# A nanobody interface on an Actinoplanes histidine kinase

The starting design was a 121-residue nanobody seated against the helices and an adjoining loop of a multi-sensor hybrid histidine kinase from Actinoplanes, possibly a single domain of that protein. All structures and binding outcomes described here were computed, not measured.

Target sequence: MPGEEHRRGIRARLDEIGGTEHPGPGRALVARLLRSYVTKTPPGIDRLAELCRAGDVEGVRDQAHALKGSATNLGVTALAVLFAELESAARAGRLPRTDALLSQVRATYEEVAPVCTRLAEELEGPAAP

Starting nanobody: QVQLQESGGGLVQPGGSLRLSCAASGGTISNSFLSWVRQAPGEGREWVSSIEDDGSRTFYADSVKGRFTIARDNVKNTLYLLMDSLKSDDTAVYYCAKHDEDSLDLDDLHWGQGTQVTVSS

Here is the predicted structure of the unmutated complex.
């Protein structure tokens, strides 16, 4: 299941950051970052789409790079791969297949977002104040 | 780039109290999620407490809940940790850590220099 694969990637990354037995920066920070990812990624993808439509190759490179960084940092590998393709194409001065890649990005994000939200809820505990 | 400096550590007997401060310079902490993290010799880092940018929510590890209080003063650009009922297990270097609200990078933490707390009879 795609959701289960996304969940495993995110958990593996969180374990790396939190160390072997204890969270490094704390559960509260990690949960906040997961929720921030859900809040900030949709407008980030919208901005990427605008840059693609405008033919702004350098803008696409920079935005794709930023989105790749955020996805990689949280272990969202499926999105990181797609953003890396857009970044790579932009570095080569070309924007081929951007409609198809953006469609994949949006579909993948819709699979990932509920996983991030559920993991944040798990880290916050059964009742947050 | 903001720089963080902890102070207020020292040697204290079990049952005693300390107040740690983390002063920020070269930038503000007013829009930042802030944490205290401690590290005993030869051990990994242990999260202690965190506070939201506006102070509206505070969070504590089970090991310190009820004994420690986190607070912030955004006007003085300072984070505090009030430690009561100290135990030998609280012996560690205490670090403050700052994460900017706009960052999505889990590794984008600004760490202080640390202050030593030693609880010994």
């Amino acid at each position: 299941m795609p959701g289960e694969e996304h969940r495993r990637g995110i958990r593996a990354r969180l374990d790396e950051i939190g160390g072997t037995e204890h969270p490094g920066p704390g559960r509260a920070l990690v949960a906040r970052l997961l929720r921030s990812y859900v809040t900030k990624t949709p407008p980030g993808i919208d901005r990427l789409a605008e840059l693609c439509r405008a033919g702004d190759v350098e803008g696409v490179r920079d935005q794709a790079h930023a989105l790749k960084g955020s996805a990689t940092n949280l272990g969202v590998t499926a999105l990181a791969v797609l953003f890396a393709e857009l970044e790579s194409a932009a570095r080569a001065g070309r924007l081929p297949r951007t409609d198809a890649l953006l469609s994949q990005v949006r579909a993948t994000y819709e699979e990932v977002a509920p996983v991030c939200t559920r993991l944040a809820e798990e880290l916050e505990g059964p009742a947050a104040p | 780039q903001v720089q963080l400096q902890e102070s207020g550590g020292g040697l204290v007997q079990p049952g005693g109290s300390l107040r740690l401060s983390c002063a920020a310079s070269g930038g503000t902490i007013s829009n930042s999620f802030l944490s205290w993290v401690r590290q005993a010799p030869g051990e990994g880092r242990e999260w202690v407490s965190s506070i939201e940018d506006d102070g509206s929510r505070t969070f504590y590890a089970d090991s310190v809940k009820g004994r420690f209080t986190i607070a912030r003063d955004n006007v003085k650009n300072t984070l505090y940790l009030l430690m009561d009922s100290l135990k030998s297990d609280d012996t560690a270097v205490y670090y403050c850590a700052k994460h900017d609200e706009d960052s999505l990078d889990l590794d984008d933490l600004h760490w202080g220099q640390g202050t030593q707390v030693t609880v010994s009879s």

Numbering runs sequentially along each chain, without an antibody scheme. The binder's F33 (CDR1), W47 (framework) and F59 (CDR2) together covered target P25, A28, L29 and R32, while its E52 formed a salt bridge with that arginine. CDR3 laid H99, L104, L106 and L109 across a largely hydrophobic surface that included target I17, L29, L33 and Y37, and reached target K40 through E101 and D102. Each mutant was made from, and compared with, the best design so far, termed the incumbent.

## H99->L

H99 in CDR3 rested against target L29 and L33. With leucine there, the mutant came out ahead in the prediction and became the incumbent. L99 contacted target L29 and R32, while binder L106 lost target I17. A nonpolar side chain probably suited this leucine-rich surface better than a polar imidazole.

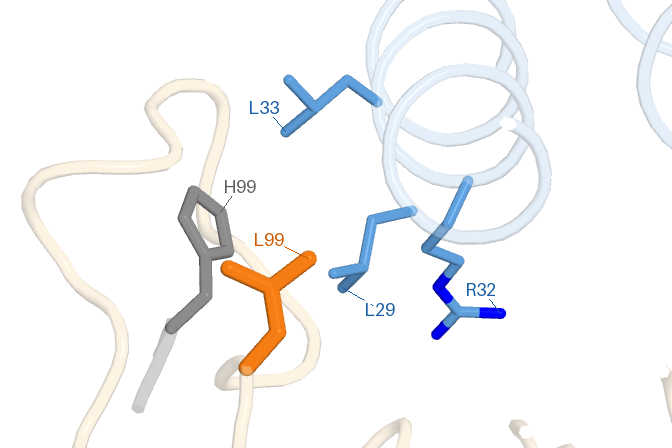
H99->L is shown with the old side chain in gray, the new in orange, and target L29, R32 and L33 in blue. These views use one predicted model apiece and draw its polar contacts as dashes; some don't hold up in repeat predictions, and the text doesn't count them.

## S35->Y

S35 in CDR1 only grazed target L29. The tyrosine mutant came out far behind in the prediction and could not be placed reliably. There may have been no room for a ring.

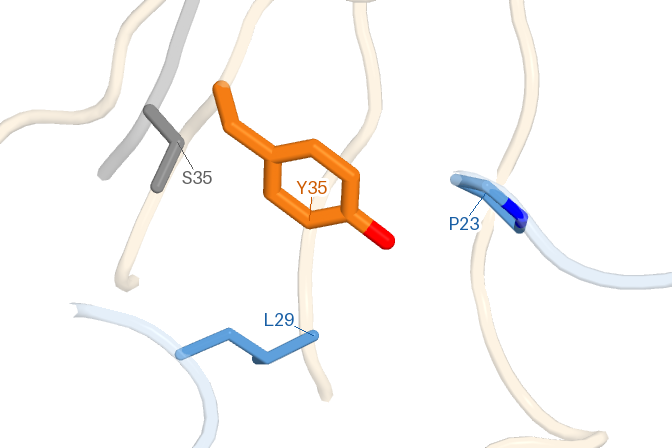
S35->Y is shown with target P23 and L29.

## R57->N + L104->F

R57 in CDR2 formed a salt bridge with target E124, close to the like charge of target R35. Binder L104 lay against target S36 and Y37, with a backbone hydrogen bond to N73. The prediction put this mutant far behind, without a dependable pose. Either the lost charge pair or crowding by phenylalanine could have been responsible.

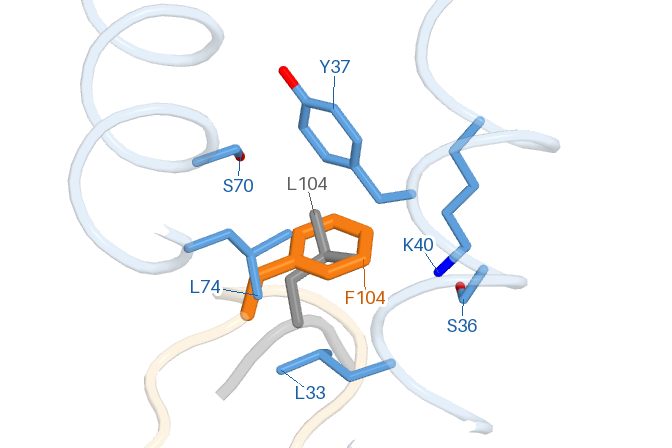
L104->F is shown with target L33, S36, Y37, K40, S70 and L74.

## S103->V + D105->S

In CDR3, S103 brushed target L33 and S36, and D105 brushed target L33 and N73. The mutant came out behind in the prediction. Both new side chains stayed peripheral. Binder L106 regained target I17, but D102 lost its salt bridge to target K40, suggesting an unhelpful shift of the loop.

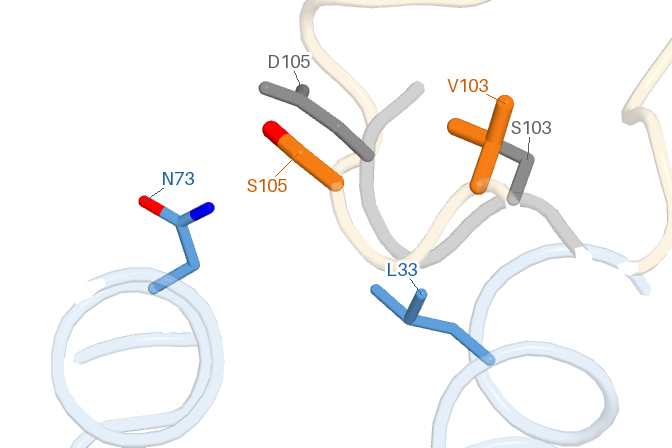
S103->V + D105->S is shown with target L33 and N73.

## F59->Y

The ring of binder F59 lay against target A28 and E124. Adding a hydroxyl left the mutant far behind in the prediction, with its placement uncertain. The site may not have accommodated a longer ring with a polar tip.

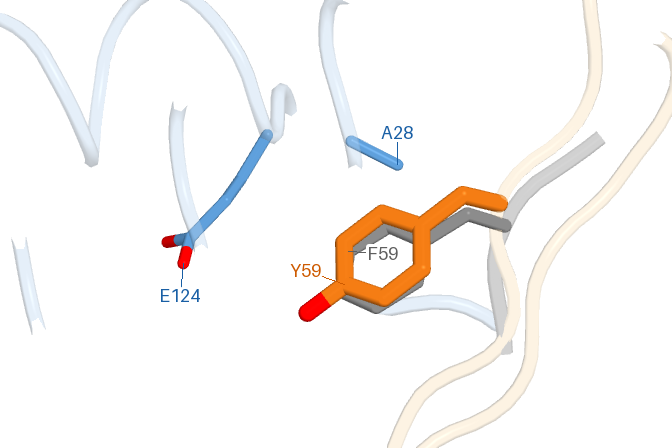
F59->Y is shown with target A28 and E124.

## F59->L

Leucine replaced the same ring beside target A28 and E124. This mutant came out behind in the prediction. L59 kept only the E124 contact, and binder V37 took over from W47 against target P25. Leucine apparently preserved the hydrophobic character but lacked phenylalanine's reach.

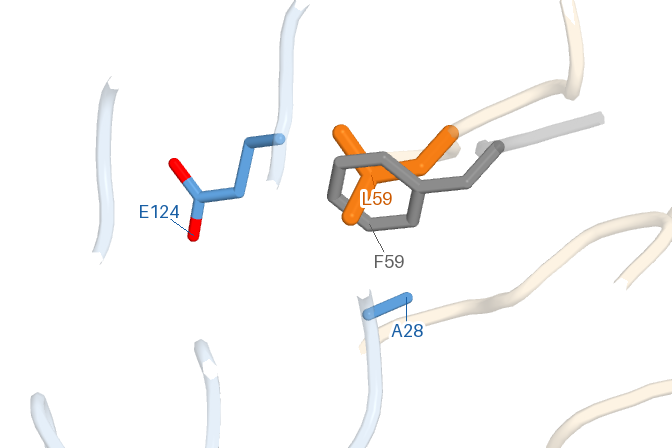
F59->L is shown with target A28 and E124.

## S35->R + D53->I

Binder S35 and D53 made glancing contacts with target L29 and R32, respectively. In the prediction the pair came out far behind, and no reliable complex emerged. Crowding at position 35 would fit the tyrosine result, although the arginine was not tested alone.

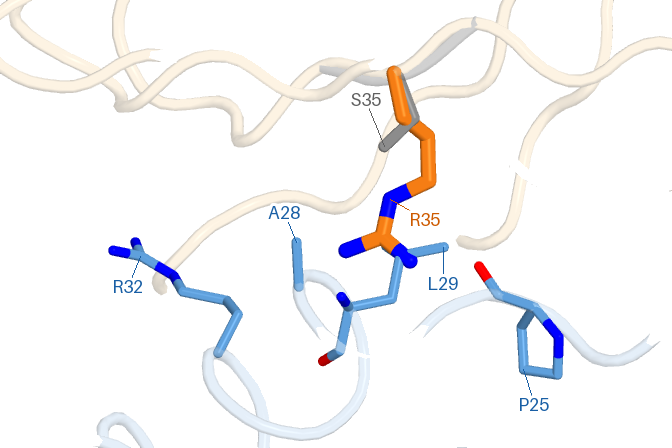
S35->R is laid onto the earlier design's pose beside target P25, A28, L29 and R32.

## D53->N + R57->L

These mutations removed two CDR2 charges: D53, at the fringe of target R32, and R57, paired with target E124. The mutant fell far behind in the prediction and had no trustworthy pose. Loss of the salt bridge was again a plausible but unisolated cause.

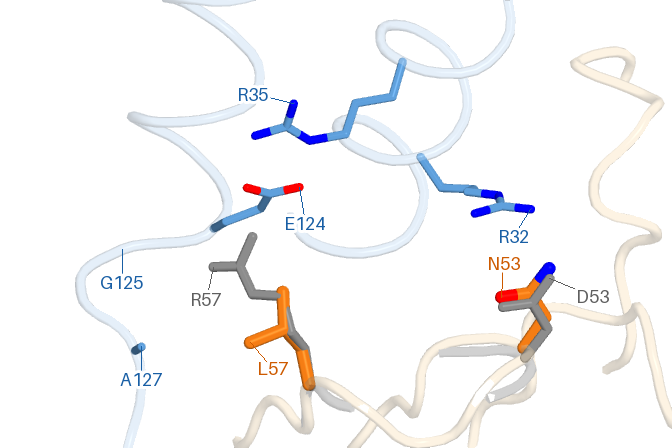
D53->N + R57->L is overlaid on the earlier pose near target R32, R35 and E124.

## F33->Q

Binder F33 covered target A28, L29 and R32. With glutamine in its place, the design came out far behind in the prediction and could not be positioned with confidence. A flexible amide was presumably a poor substitute for a broad nonpolar face against this helix.

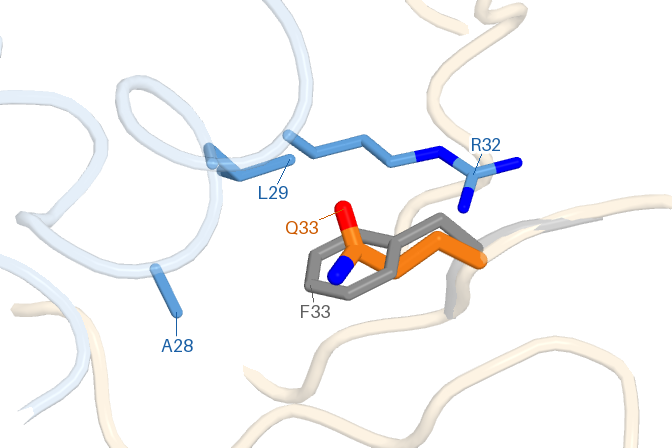
F33->Q is overlaid on the earlier pose with target A28, L29 and R32.

## F33->Y + D105->L

Binder F33 sat on target A28, L29 and R32, whereas D105 merely skimmed target L33 and N73. The prediction placed the double mutant far behind, leaving its pose unresolved. Burying a hydroxyl may have been costly, but an effect of leucine on CDR3 could not be excluded.

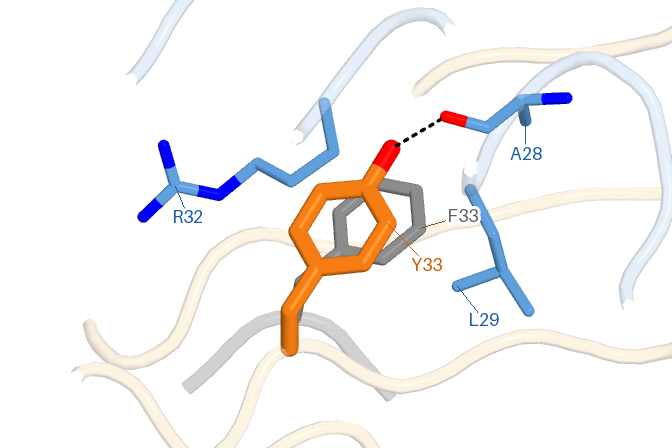
F33->Y is shown with target A28, L29 and R32.

## D102->Y + L109->I

Binder D102 lay against target K40 and formed a salt bridge with it, while L109 scarcely reached target L29. The mutant came out behind in the prediction. Y102 still touched K40 and made a backbone hydrogen bond to it, I109 settled against L29, and binder L106 recovered target I17. These gains may not have offset the missing charge pair.

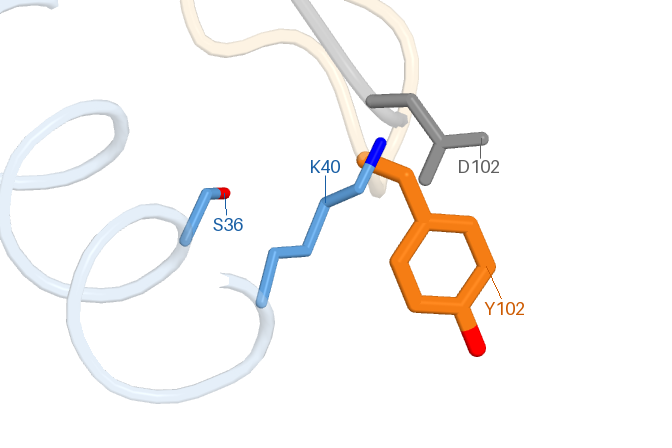
D102->Y is shown with target S36 and K40.

## F33->L + F59->E

Both binder rings touched target A28, with F33 extending to target L29 and R32, and F59 to target E124. Their replacement came out far behind in the prediction, with no credible placement. Aromatic surface was lost, and the new glutamate may also have repelled E124.

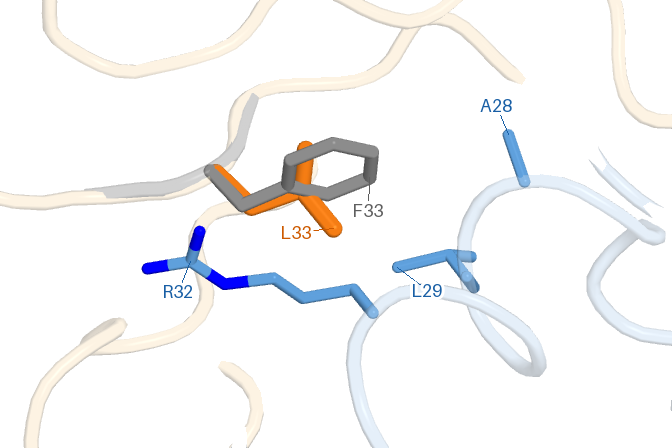
F33->L is overlaid on the earlier pose with target A28, L29 and R32.

## F33->E + L99->Y

Binder F33 and L99 shared target L29 and R32, and F33 also covered target A28. The mutant finished far behind in the prediction, lacking a reliable pose. Any attraction between glutamate and R32 was perhaps outweighed by lost hydrophobic cover or the tyrosine's bulk.

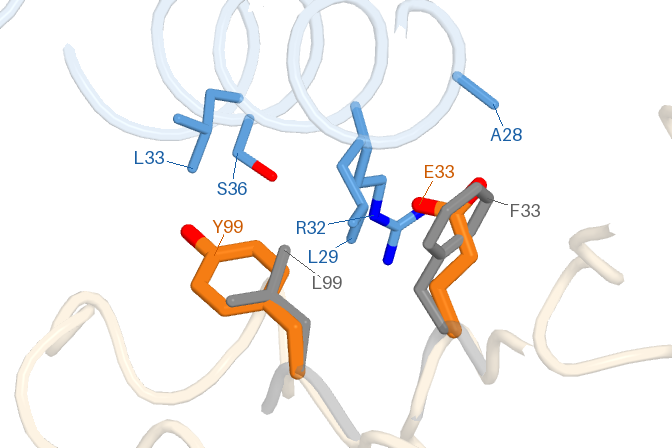
F33->E + L99->Y is overlaid on the earlier pose with target A28, L29, R32, L33 and S36.

## D105->V + L106->F

Binder D105 lightly touched target L33 and N73, and L106 nestled against target P25, L29 and L33. This pair came out behind in the prediction. Yet F106 added target I17 and V30, V105 pressed against N73, and binder L104 reached target K40. The added contacts did not explain the decline.

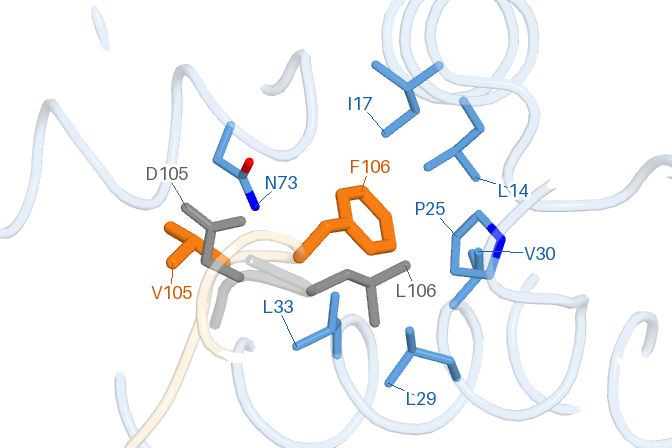
D105->V + L106->F is shown with target residues including I17, P25, L29, V30, L33 and N73.

## D53->I + R57->K

Binder D53 bordered target R32, and R57 lay near target R35 while pairing with E124. The mutant came out about level in the prediction and was not retained. I53 and K57 only grazed R32 and E124, respectively, and binder E101 gained a backbone hydrogen bond to target S36. The salt bridge thus seemed dispensable here, though a positive charge at position 57 may still have mattered.

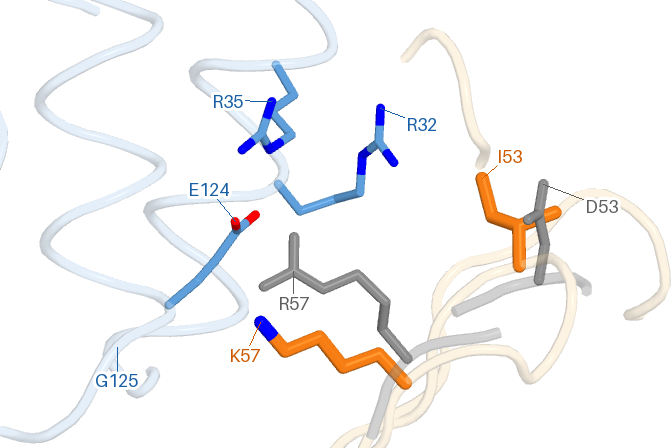
D53->I + R57->K is shown with target R32, R35, E124 and G125.

## E101->D + L104->T

Binder E101 made marginal contact with target R32 and S36, while L104 leaned on target S36 and Y37 and had a backbone hydrogen bond to N73. The prediction put this mutant ahead, making it the incumbent.

T104 kept those contacts, added target S70 and L74, and hydrogen-bonded to S70. Backbone hydrogen bonds now linked binder D101 and S103 to target S36. Binder D102 exchanged its salt bridge with target K40 for a backbone hydrogen bond, and L106 regained target I17. The shorter side chains may have let CDR3 sit closer, though neither mutation could be credited alone.

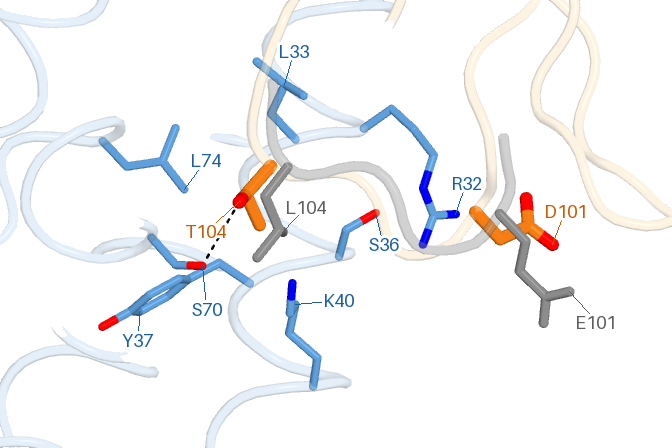
E101->D + L104->T is shown with target residues including S36, Y37, K40, S70 and L74.

## L99->I

In the new incumbent, L99 only brushed target L29, R32 and L33. Its isomer came out far behind in the prediction. I99 lay against L29, binder D102 gained contact with target K40, and T104 lost target L74. These modest changes hardly explained so large a drop, although branching next to the backbone may have strained CDR3.

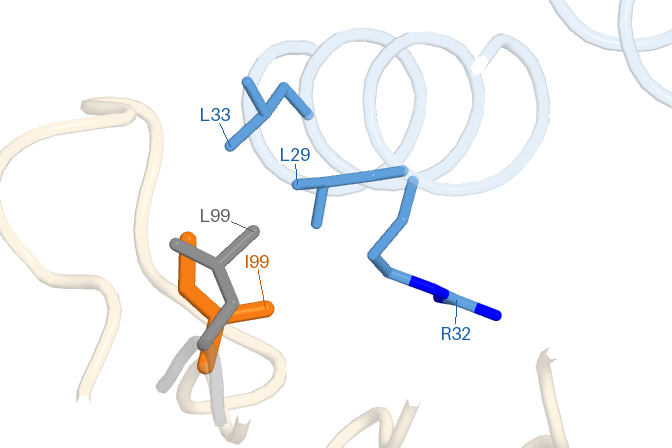
L99->I is shown with target L29, R32 and L33.

## D101->Q + L106->I

Binder D101 had a backbone hydrogen bond to target S36, and L106 contacted target I17, P25 and L33. The mutant came out ahead in the prediction and replaced the incumbent. Q101 kept the S36 bond, lay along target R32 and added a backbone hydrogen bond to it. I106 retained I17 and L33, and binder L99 closed onto L33. A snugger fit along the helix was a plausible reason, with the two contributions unresolved.

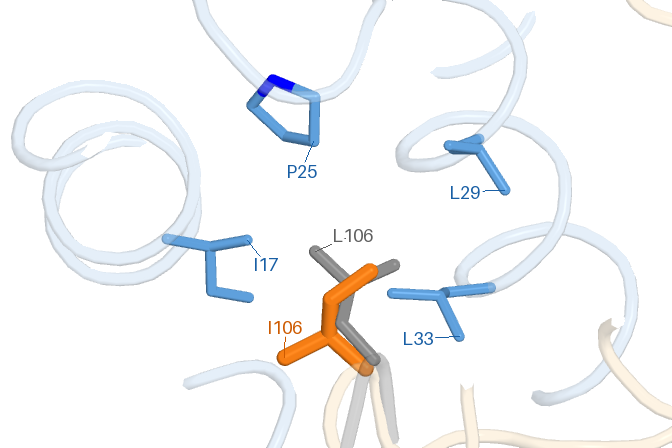
L106->I is shown with target I17, P25, L29 and L33.

## H99->L + E101->Q + L104->T + L106->I

The best design overall carried these four CDR3 mutations. It came out far ahead of the start in the prediction, with a confidently modelled interface.

Final nanobody: QVQLQESGGGLVQPGGSLRLSCAASGGTISNSFLSWVRQAPGEGREWVSSIEDDGSRTFYADSVKGRFTIARDNVKNTLYLLMDSLKSDDTAVYYCAKLDQDSTDIDDLHWGQGTQVTVSS

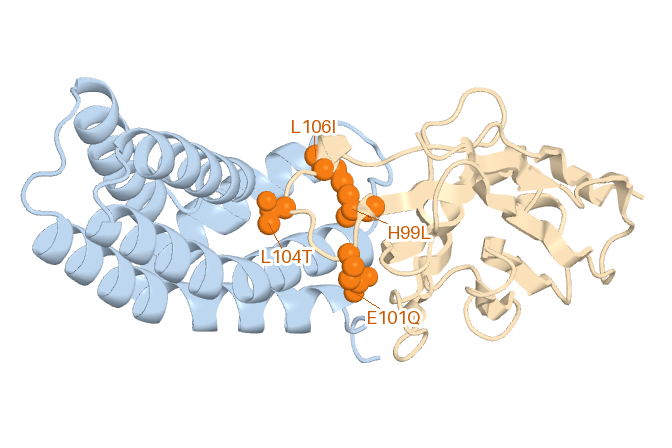
The whole complex is shown with the target in pale blue, the binder in pale orange, and side chains that differ from the start as orange spheres.

## What the target asked of a binder

The predictions favored phenylalanines at binder positions 33 and 59 around target A28, with W47 nearby and with E52 and R57 paired to target R32 and E124. In CDR3, they preferred leucine at 99 to histidine or isoleucine. In paired mutations they also favored glutamine at 101 along target R32, the small hydroxyl-bearing threonine at 104 beside target S70, and isoleucine at 106 against target I17 and L33. Backbone hydrogen bonds from binder positions 101 to 103 tied the loop to target R32, S36 and K40.

The predictions disfavored bulk at binder position 35 and every tested replacement of F33 or F59. Mutants with a neutral residue at 57, or without aspartate at 102 or 105, also fell behind, though each carried a second mutation. Extra hydrophobic contact alone did not ensure better predicted binding. What the models favored was an intact aromatic patch beside a CDR3 shaped closely to the target's helices.